# Swapping side chains on a minibinder for a DeoR sensor domain

The target was the DeoR C-terminal sensor domain-containing protein from an unclassified Lysinibacillus.

Target sequence: MVDPSSTAFELIKALYDKQDLTLITNSIKILNEFSDSHFQIISTGGELRRKSLSLVGPAAEATVDRYFADIHVFSCKGISLEHGITESNEPEAELKKIMLKNSKINLLLVDQTKFDKAAFLKLFDFSDIDVLVTDKKPSTEWIEKLKANDVQLIY

Starting binder sequence: SYLKEMIDFAKEELKKAKEEGLSDSYISYLKRDLKELEEKERQGIVDNDKERLIVLRAYAAIERILN

Modelled complex:
């Protein structure tokens, strides 16, 4: 399951030649740019959110809830030692909650600009995810926090 | 720089991927990515593409999850 982030899009590009891959996504960009690929692609359907070019709402949520995935790849608006993993948009947050619930491994992609930031909505605790991938070594406090929650940190 | 870090990761990962017998598609991706990165280095390009580094690391993790 893949969200509409630019990082997730670039990851799908890198995976282009991988065989037997099924994508479940609400990203208009992924649906459009990989329409000619050999991937099996499942659109969530739902209501267009133009700001992020994503599909959201009850129909998208019902569609995602029908599937189980091996991997959920997502991003967020910020991560905070106190508040956890945060988001700014409730319709996208609700869809991510169902994707996390129905996925075996949850992989969070964040760069350094997301550290020590809290957006409007609490999305997850760090105990809800399995792997965090970032671009630079975080502080010792972050490393210890993630280790205490059994999160594999990759930098 | 991110460019040197990406090159170092791709070289080490390519070695590990061959030793672990990971997928041909992953090994081909690493070879292509490394070739592009080394060309940028030869051209003296300063690359601050933190997103590409995250993608490279994420693919390495995904390959091991799926295998």

All structures and binding outcomes here were computed predictions, not measurements.

## Step 1: Ala58 to Asp

Ala58, in the binder's third helix, rested against target Leu11. Swapping it for Asp was predicted to destabilize the complex severely, and the starting design remained the running best.

The variant could not be placed reliably on the target, so its contacts were unknown. Probably the carboxylate was costly to bury beside a leucine, which offers nothing to replace the water around a charge.

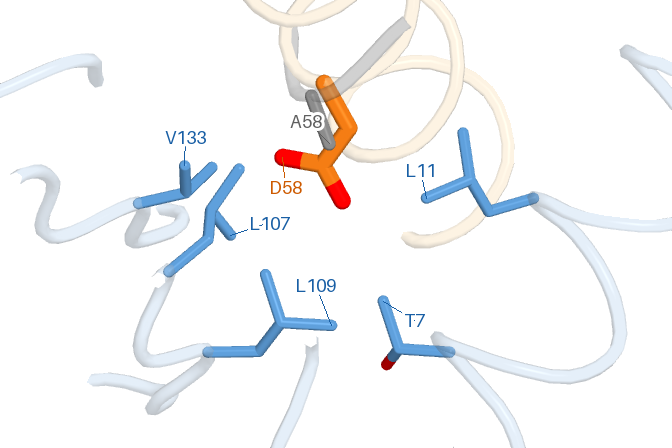
Ala58 to Asp, with the old side chain in gray, the new one in orange, and target residues including Leu11, Leu107 and Val133 in blue. These views use one predicted model apiece and draw its polar contacts as dashes; the text goes by what most predictions agree on, which may be fewer bonds.

## Step 2: Glu51 to Met and Val55 to Phe

Binder Glu51 hydrogen-bonded to target Ser6 and Thr7, close to the like charge of Glu10. One helical turn along, Val55 touched target Glu10 and Leu11. With Met and Phe in their places, the design ranked worse and was dropped.

Met51 only grazed target Thr7 and Asp111, while Phe55 extended to target Ala14. Lost hydrogen bonds, added bulk or both could have been responsible.

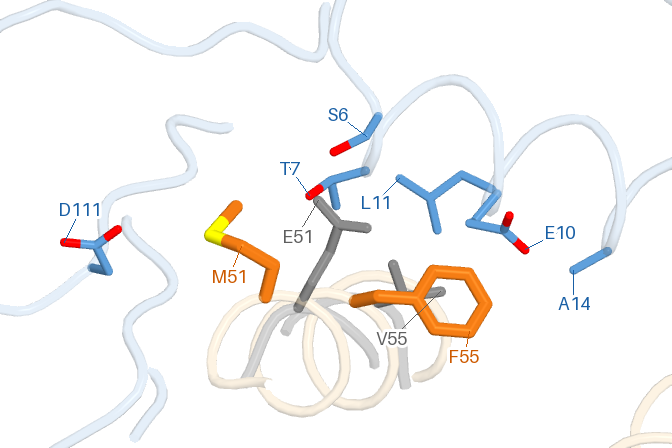
Glu51 to Met and Val55 to Phe, with target Ser6, Thr7, Glu10, Leu11 and Ala14.

## Step 3: Ala61 to Leu

Ala61, further along the third helix, just brushed target Ile154. The swap to Leu left the ranking essentially unchanged and was not kept.

Leu61 reached target Leu107, Val131 and Ile154. There was apparently room for a longer side chain, but the added hydrophobic contact brought no clear benefit.

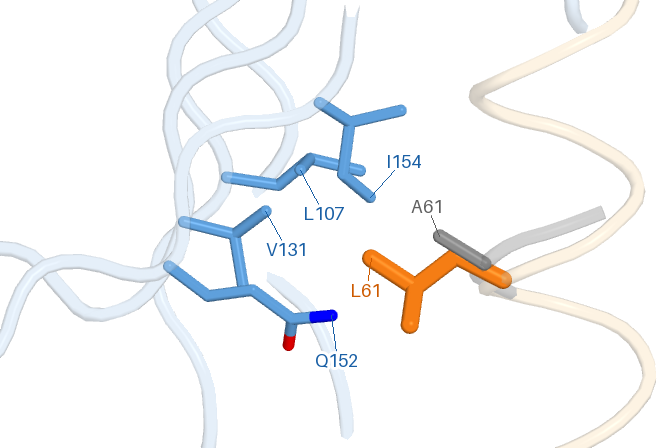
Ala61 to Leu, with target Leu107, Val131, Gln152 and Ile154.

## Step 4: Ile54 to Glu and Arg57 to Glu

Binder Ile54 nestled among target Thr7, Leu109, Asp111 and Val133 through Asp135. Binder Arg57 hydrogen-bonded to the target backbone at Thr134, Asp135 and Tyr155. Turning both into Glu ranked far worse, and neither swap was retained.

No dependable binding arrangement emerged. Glutamate cannot donate arginine's hydrogen bonds or mimic isoleucine's nonpolar surface, and the target's nearby aspartates probably repelled the new charges.

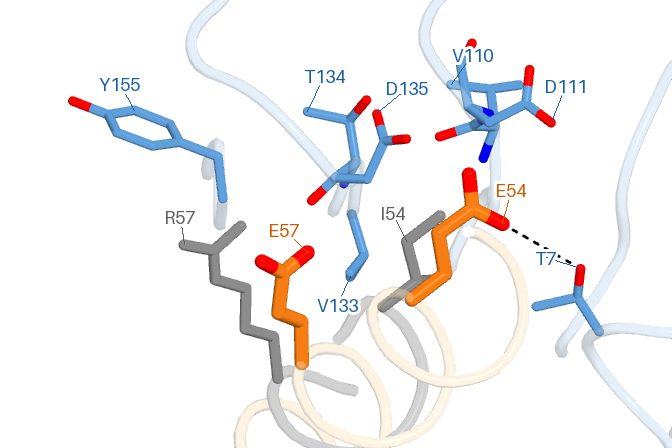
Ile54 to Glu and Arg57 to Glu, with target Asp111, Val133, Thr134, Asp135 and Tyr155.

## Step 5: Lys50 to Pro and Asn67 to Gln

Lys50, early in the third helix, formed a salt bridge with target Asp111 and touched Asp135. Asn67, the binder's last residue, had no lasting target contact. The swaps to Pro and Gln were together predicted to stabilize the complex, giving a new running best.

Pro50 still touched target Asp135, but the salt bridge was gone, so the contacts did not explain the gain. Proline's rigid ring may have suited the start of the helix, although neither swap was tested alone.

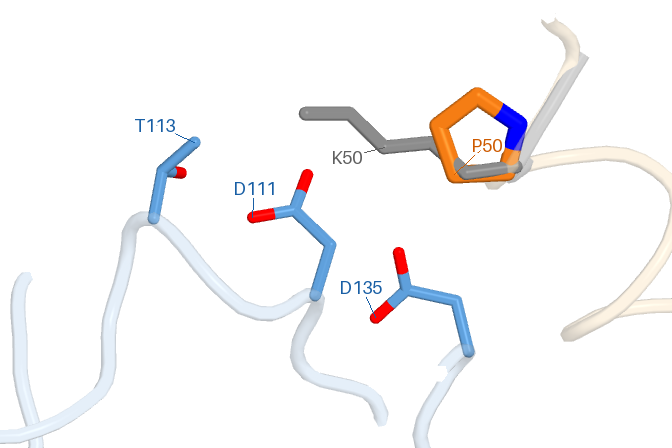
Lys50 to Pro, with target Asp111, Thr113 and Asp135.

## Step 6: Ile62 to Val

Binder Ile62 sat on a hydrophobic patch formed by target Leu11, Ile71 and Leu107. Shortened to Val, it ranked about level with the running best, so Ile stayed.

Val62 touched only Ile71 of that patch, while binder Leu66 picked up target Lys18. The position seemed to tolerate a slightly smaller branched side chain.

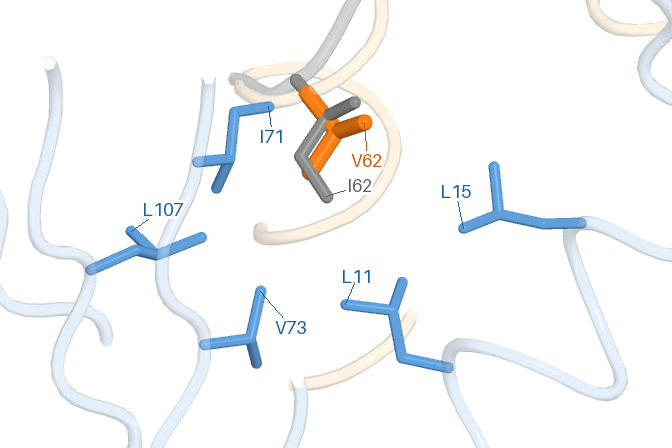
Ile62 to Val, with target Leu11, Ile71 and Leu107.

## Step 7: Lys16 to Ala, Glu51 to Lys and Tyr59 to Arg

Lys16, in the binder's first helix, made no persistent target contact. Glu51 still hydrogen-bonded to target Ser6 and Thr7 beside Glu10, and binder Tyr59 lay against target Ala14 and Leu15. Swapping them for Ala, Lys and Arg, respectively, ranked better, and all three were carried forward.

Lys51 lost the hydrogen bonds but kept the same neighbors, now without a like charge beside target Glu10. Arg59 formed a salt bridge with target Asp17 and a hydrogen bond to the Ala14 backbone, while binder Arg32 lost its own bridge to Asp17. Positive charge plausibly suited this acidic stretch, though the gain belonged to the whole set.

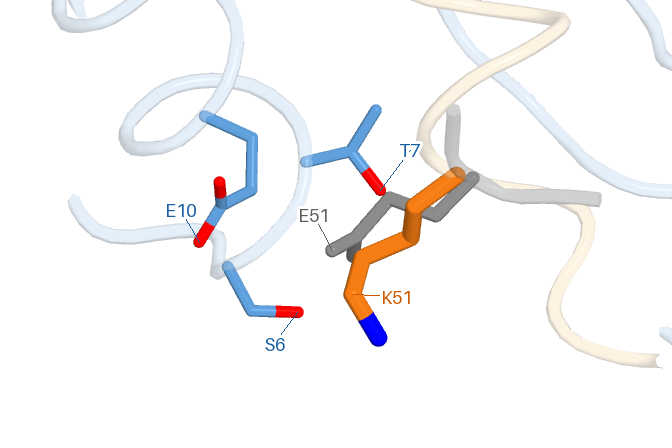
Glu51 to Lys, with target Ser6, Thr7 and Glu10.

## Step 8: Tyr2 to Trp and Ile54 to Gln

Tyr2, in the first helix, hydrogen-bonded to target Asp135 and touched Lys136. Binder Ile54 occupied its site between target Thr7, Leu109 and Val133. Introducing Trp and Gln was predicted to destabilize the complex greatly, and the running best stood.

Trp2 had no stable hold on the target. Gln54 hydrogen-bonded to the target backbone at Val110 and Val133 but left Thr7, Leu109 and Asp111. Those new bonds apparently could not repay the combined losses.

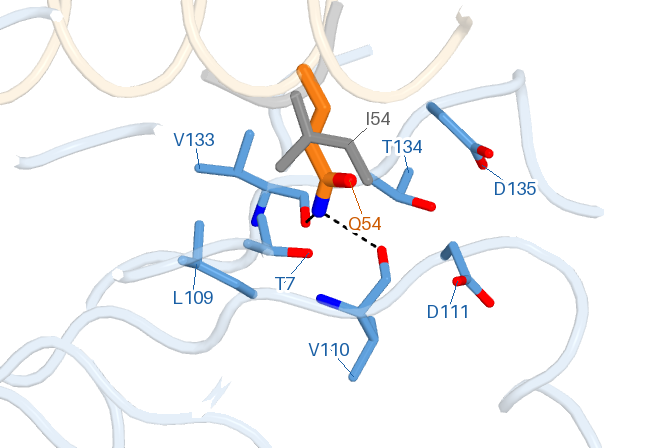
Ile54 to Gln, with target Thr7, Leu109, Val110 and Val133.

## Step 9: Val55 to Ala

Binder Val55 faced Glu10 and Leu11 on a target helix. Trimming it to Ala ranked better, and this variant became the running best.

Ala55 kept both neighbors. Elsewhere, binder Arg32 regained its salt bridge to target Asp17, and binder Glu63 settled against target Lys18. The smaller side chain may have let the helices fit together more comfortably, and alanine also favors helix formation more than valine does.

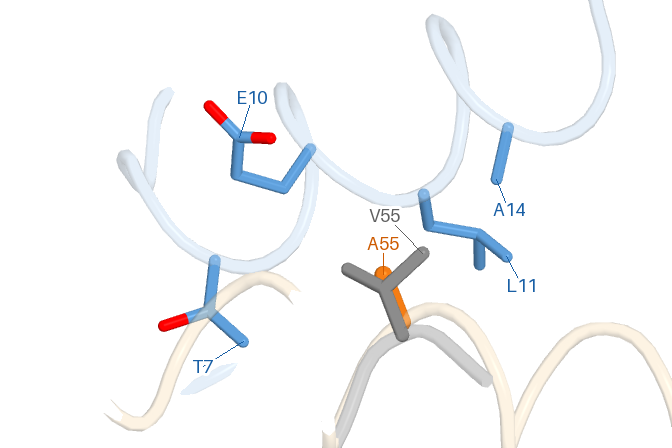
Val55 to Ala, with target Thr7, Glu10, Leu11 and Ala14.

## Step 10: Lys51 to Glu and Ala55 to Val

Binder Lys51 lay along target Ser6, Thr7 and Glu10, and Ala55 met target Glu10 and Leu11. Restoring the original Glu and Val was predicted to destabilize the complex, so both reversions were discarded.

Glu51 recovered its hydrogen bonds, along with the like charge beside target Glu10, and binder Ile54 lost touch with target Val133. Either repulsion or valine's extra bulk could have outweighed the recovered bonds.

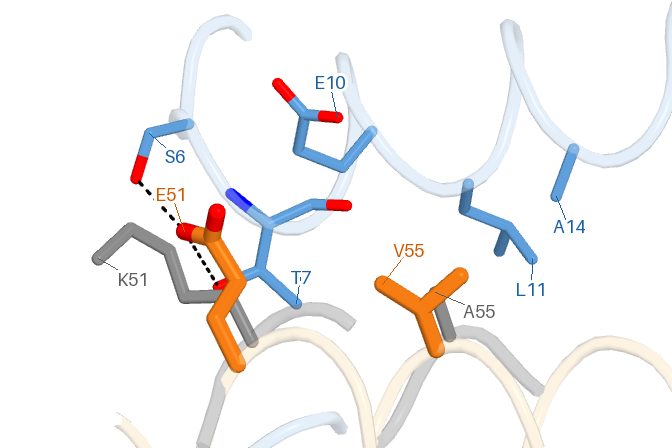
Lys51 to Glu and Ala55 to Val, with target Ser6, Thr7, Glu10 and Leu11.

## Step 11: Lys51 to Trp, Ile62 to Phe and Ile65 to Val

These swaps spanned the third helix. Lys51 touched target Ser6, Thr7 and Glu10; Ile62 touched target Leu11, Ile71 and Leu107; and Ile65 touched target Ile71 and Ile105. The combination of Trp, Phe and Val ranked far worse and was set aside.

Trp51 lost target Glu10, Phe62 traded target Leu11 and Leu107 for Leu15 and Leu21, and Val65 kept the old partners. Binder Arg59 also ended up near the like charge of target Lys18. The large rings may have disturbed how the helix sat, but no single swap could be blamed.

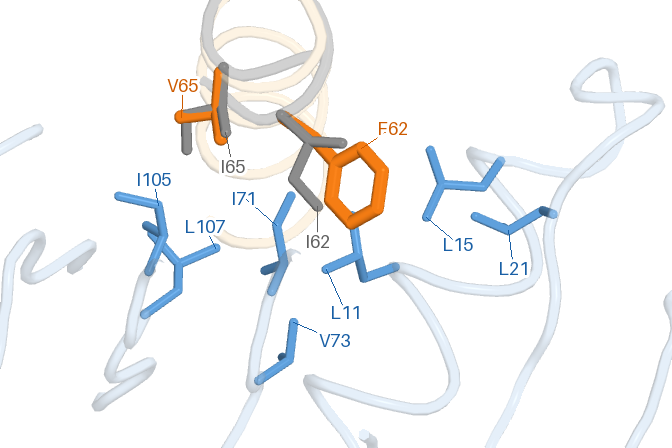
Ile62 to Phe and Ile65 to Val, with target Leu15, Leu21, Ile71 and Ile105.

## Step 12: Arg59 to Tyr

Binder Arg59 paired with target Asp17, hydrogen-bonded to the Ala14 backbone and leaned on Leu15. Returning it to Tyr ranked worse, and Arg was retained.

Tyr59 covered target Ala14 and Leu15 but made neither polar interaction. This lone swap suggested that arginine's charge and hydrogen bonding were worth more here than an aromatic surface.

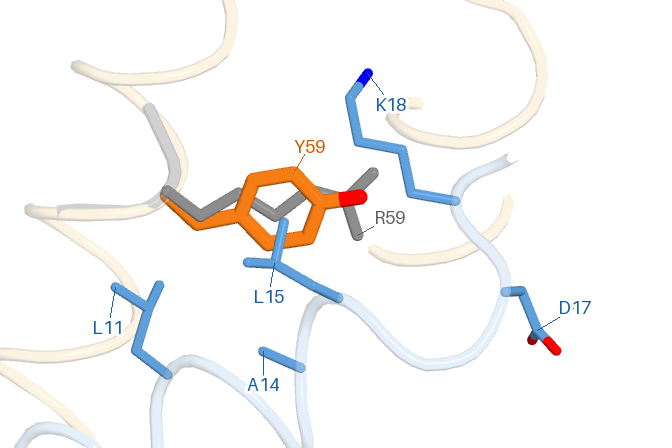
Arg59 to Tyr, with target Ala14, Leu15 and Asp17.

## Step 13: Ile62 to Phe

Binder Ile62, seated on target Leu11, Ile71 and Leu107, was now swapped for Phe on its own. The change was predicted to destabilize the complex and was not adopted.

The ring touched target Leu15, Lys18, Leu21 and Ile71, having left Leu11 and Leu107. Val had lost those same partners without a clear penalty, so the ring's size or shape was the likelier problem.

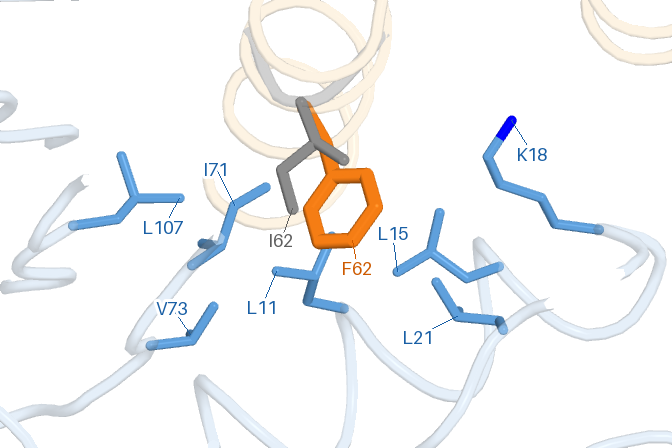
Ile62 to Phe, with target Leu11, Leu15, Lys18, Leu21 and Ile71.

## Step 14: Tyr29 to Ile and Ala55 to Phe

Tyr29, in the binder's second helix, rested on target Asp17, while Ala55 sat against target Glu10 and Leu11. With Ile and Phe substituted, the design ranked far worse, leaving the running best unchanged.

Ile29 made only glancing contact with target Ala14. Phe55 also reached Ala14, but binder Lys51 lost target Ser6 and Thr7, and binder Arg32 lost its salt bridge. The ring may have wedged the helices apart, with the weaker contact at position 29 possibly adding to the cost.

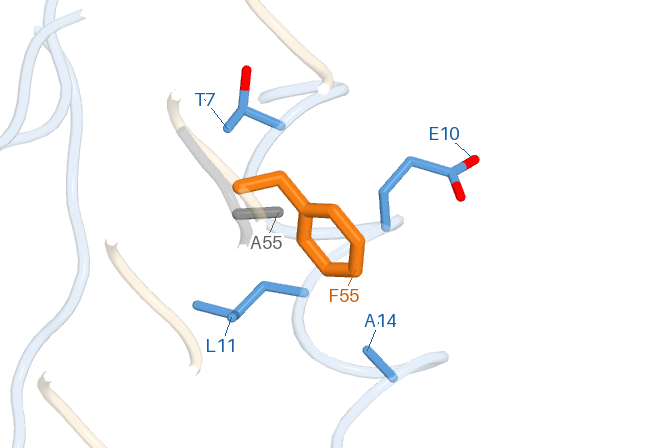
Ala55 to Phe, with target Thr7, Glu10, Leu11 and Ala14.

## Step 15: Ala55 to Thr and Arg59 to Leu

Binder Ala55 adjoined target Glu10 and Leu11, and Arg59, a turn away, engaged target Ala14, Leu15 and Asp17. A large destabilization was predicted for the swaps to Thr and Leu, and neither went forward.

Thr55 kept alanine's neighbors. Leu59 lay against target Leu11, Ala14 and Leu15, with no salt bridge or hydrogen bond. The pair probably combined two liabilities seen earlier: a branched residue at 55 and the loss of polar bonding at 59.

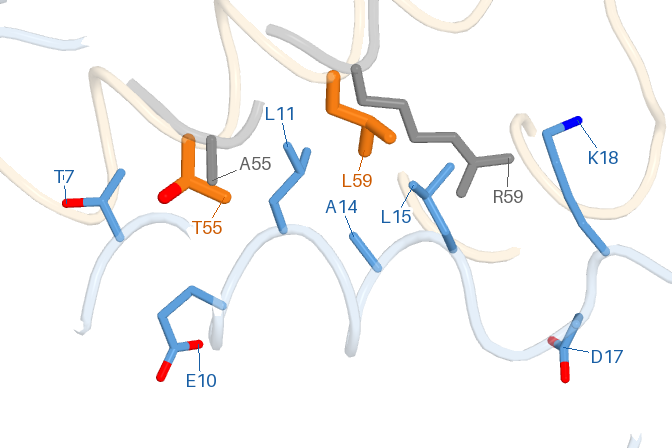
Ala55 to Thr and Arg59 to Leu, with target Glu10, Leu11, Ala14, Leu15 and Asp17.

## Step 16: Tyr29 to Trp and Ala61 to Lys

Binder Tyr29 touched target Asp17, and Ala61 scarcely reached target Ile154. Enlarging them to Trp and Lys ranked better, and both joined the running best.

Trp29 spread across target Ala14 and Asp17, although binder Arg32 lost its salt bridge. Lys61 ran along target Val131 and Ile154 and hydrogen-bonded to Gln152. Since Leu had made no clear difference at 61, lysine's polar tip may have mattered, but the broader ring at 29 could equally have supplied the gain.

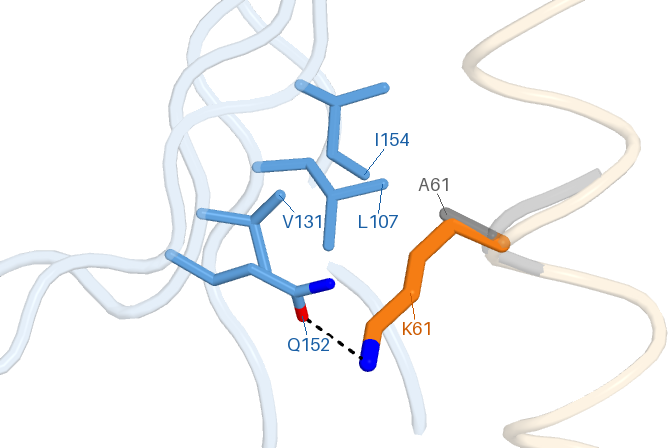
Ala61 to Lys, with target Val131, Gln152 and Ile154.

## Step 17: Ala55 to Val

Binder Ala55, still against target Glu10 and Leu11, was swapped back to Val alone. This was predicted to destabilize the complex, so Ala remained.

Val55 had the same partners, while binder Trp29 lost target Asp17 and binder Leu53 gained target Asp135. The result mirrored step 9 and pointed to side-chain size or helix preference as the likely cause.

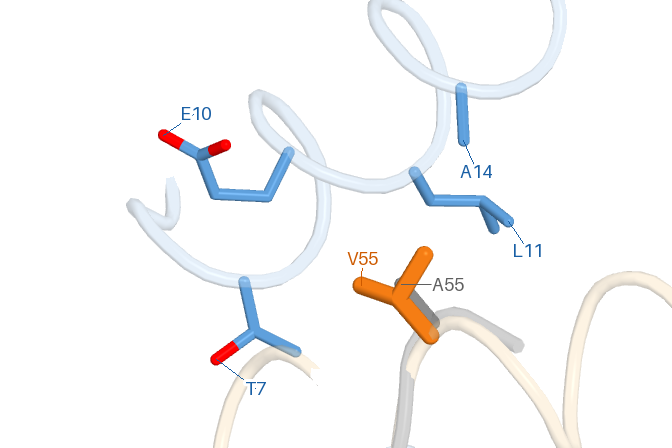
Ala55 to Val, with target Thr7, Glu10, Leu11 and Ala14.

## The final design

The overall best came from step 16 and ranked far better than the start, with a confidently predicted interface. It carried Lys16 to Ala, Tyr29 to Trp, Lys50 to Pro, Glu51 to Lys, Val55 to Ala, Tyr59 to Arg, Ala61 to Lys and Asn67 to Gln.

Final binder sequence: SYLKEMIDFAKEELKAAKEEGLSDSYISWLKRDLKELEEKERQGIVDNDPKRLIALRARAKIERILQ

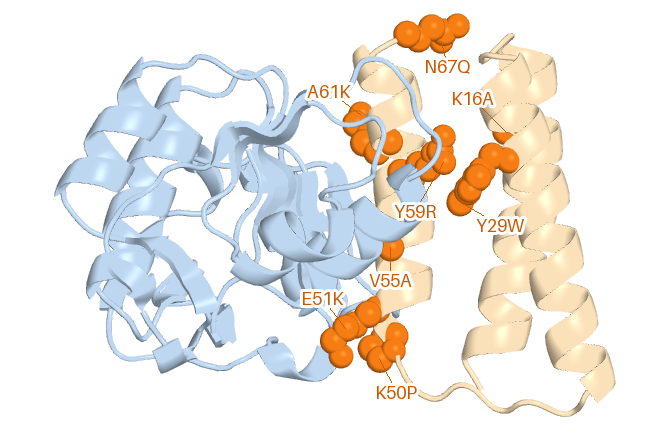
The whole final complex, with the target in pale blue, the binder in pale orange and the side chains that differ from the start as orange spheres.

## What this target wants from a binder

The predictions favored an interface carried by the binder's third helix, with Ile54, Ala58, Ile62 and Ile65 facing hydrophobic target residues such as Leu11, Ile71, Leu109 and Val133. Polar contacts flanked this core, with binder Arg57 bonding to the target backbone, Tyr2 to target Asp135 and Glu63 to target Lys18.

Single swaps supported a small Ala at 55, an Arg at 59 within reach of target Asp17, and Ile or Val at 62. Trp29, Pro50, Lys51 and Lys61 were favored only within combinations, so their individual value remained uncertain.

The predictions argued against Asp at 58, Val at 55, Tyr at 59 and Phe at 62. Combined swaps also cautioned against polar residues at 54, an acid at 57, and Thr or Phe at 55. Overall, they favored compact nonpolar side chains in the center and longer, hydrogen-bonding ones along the edges.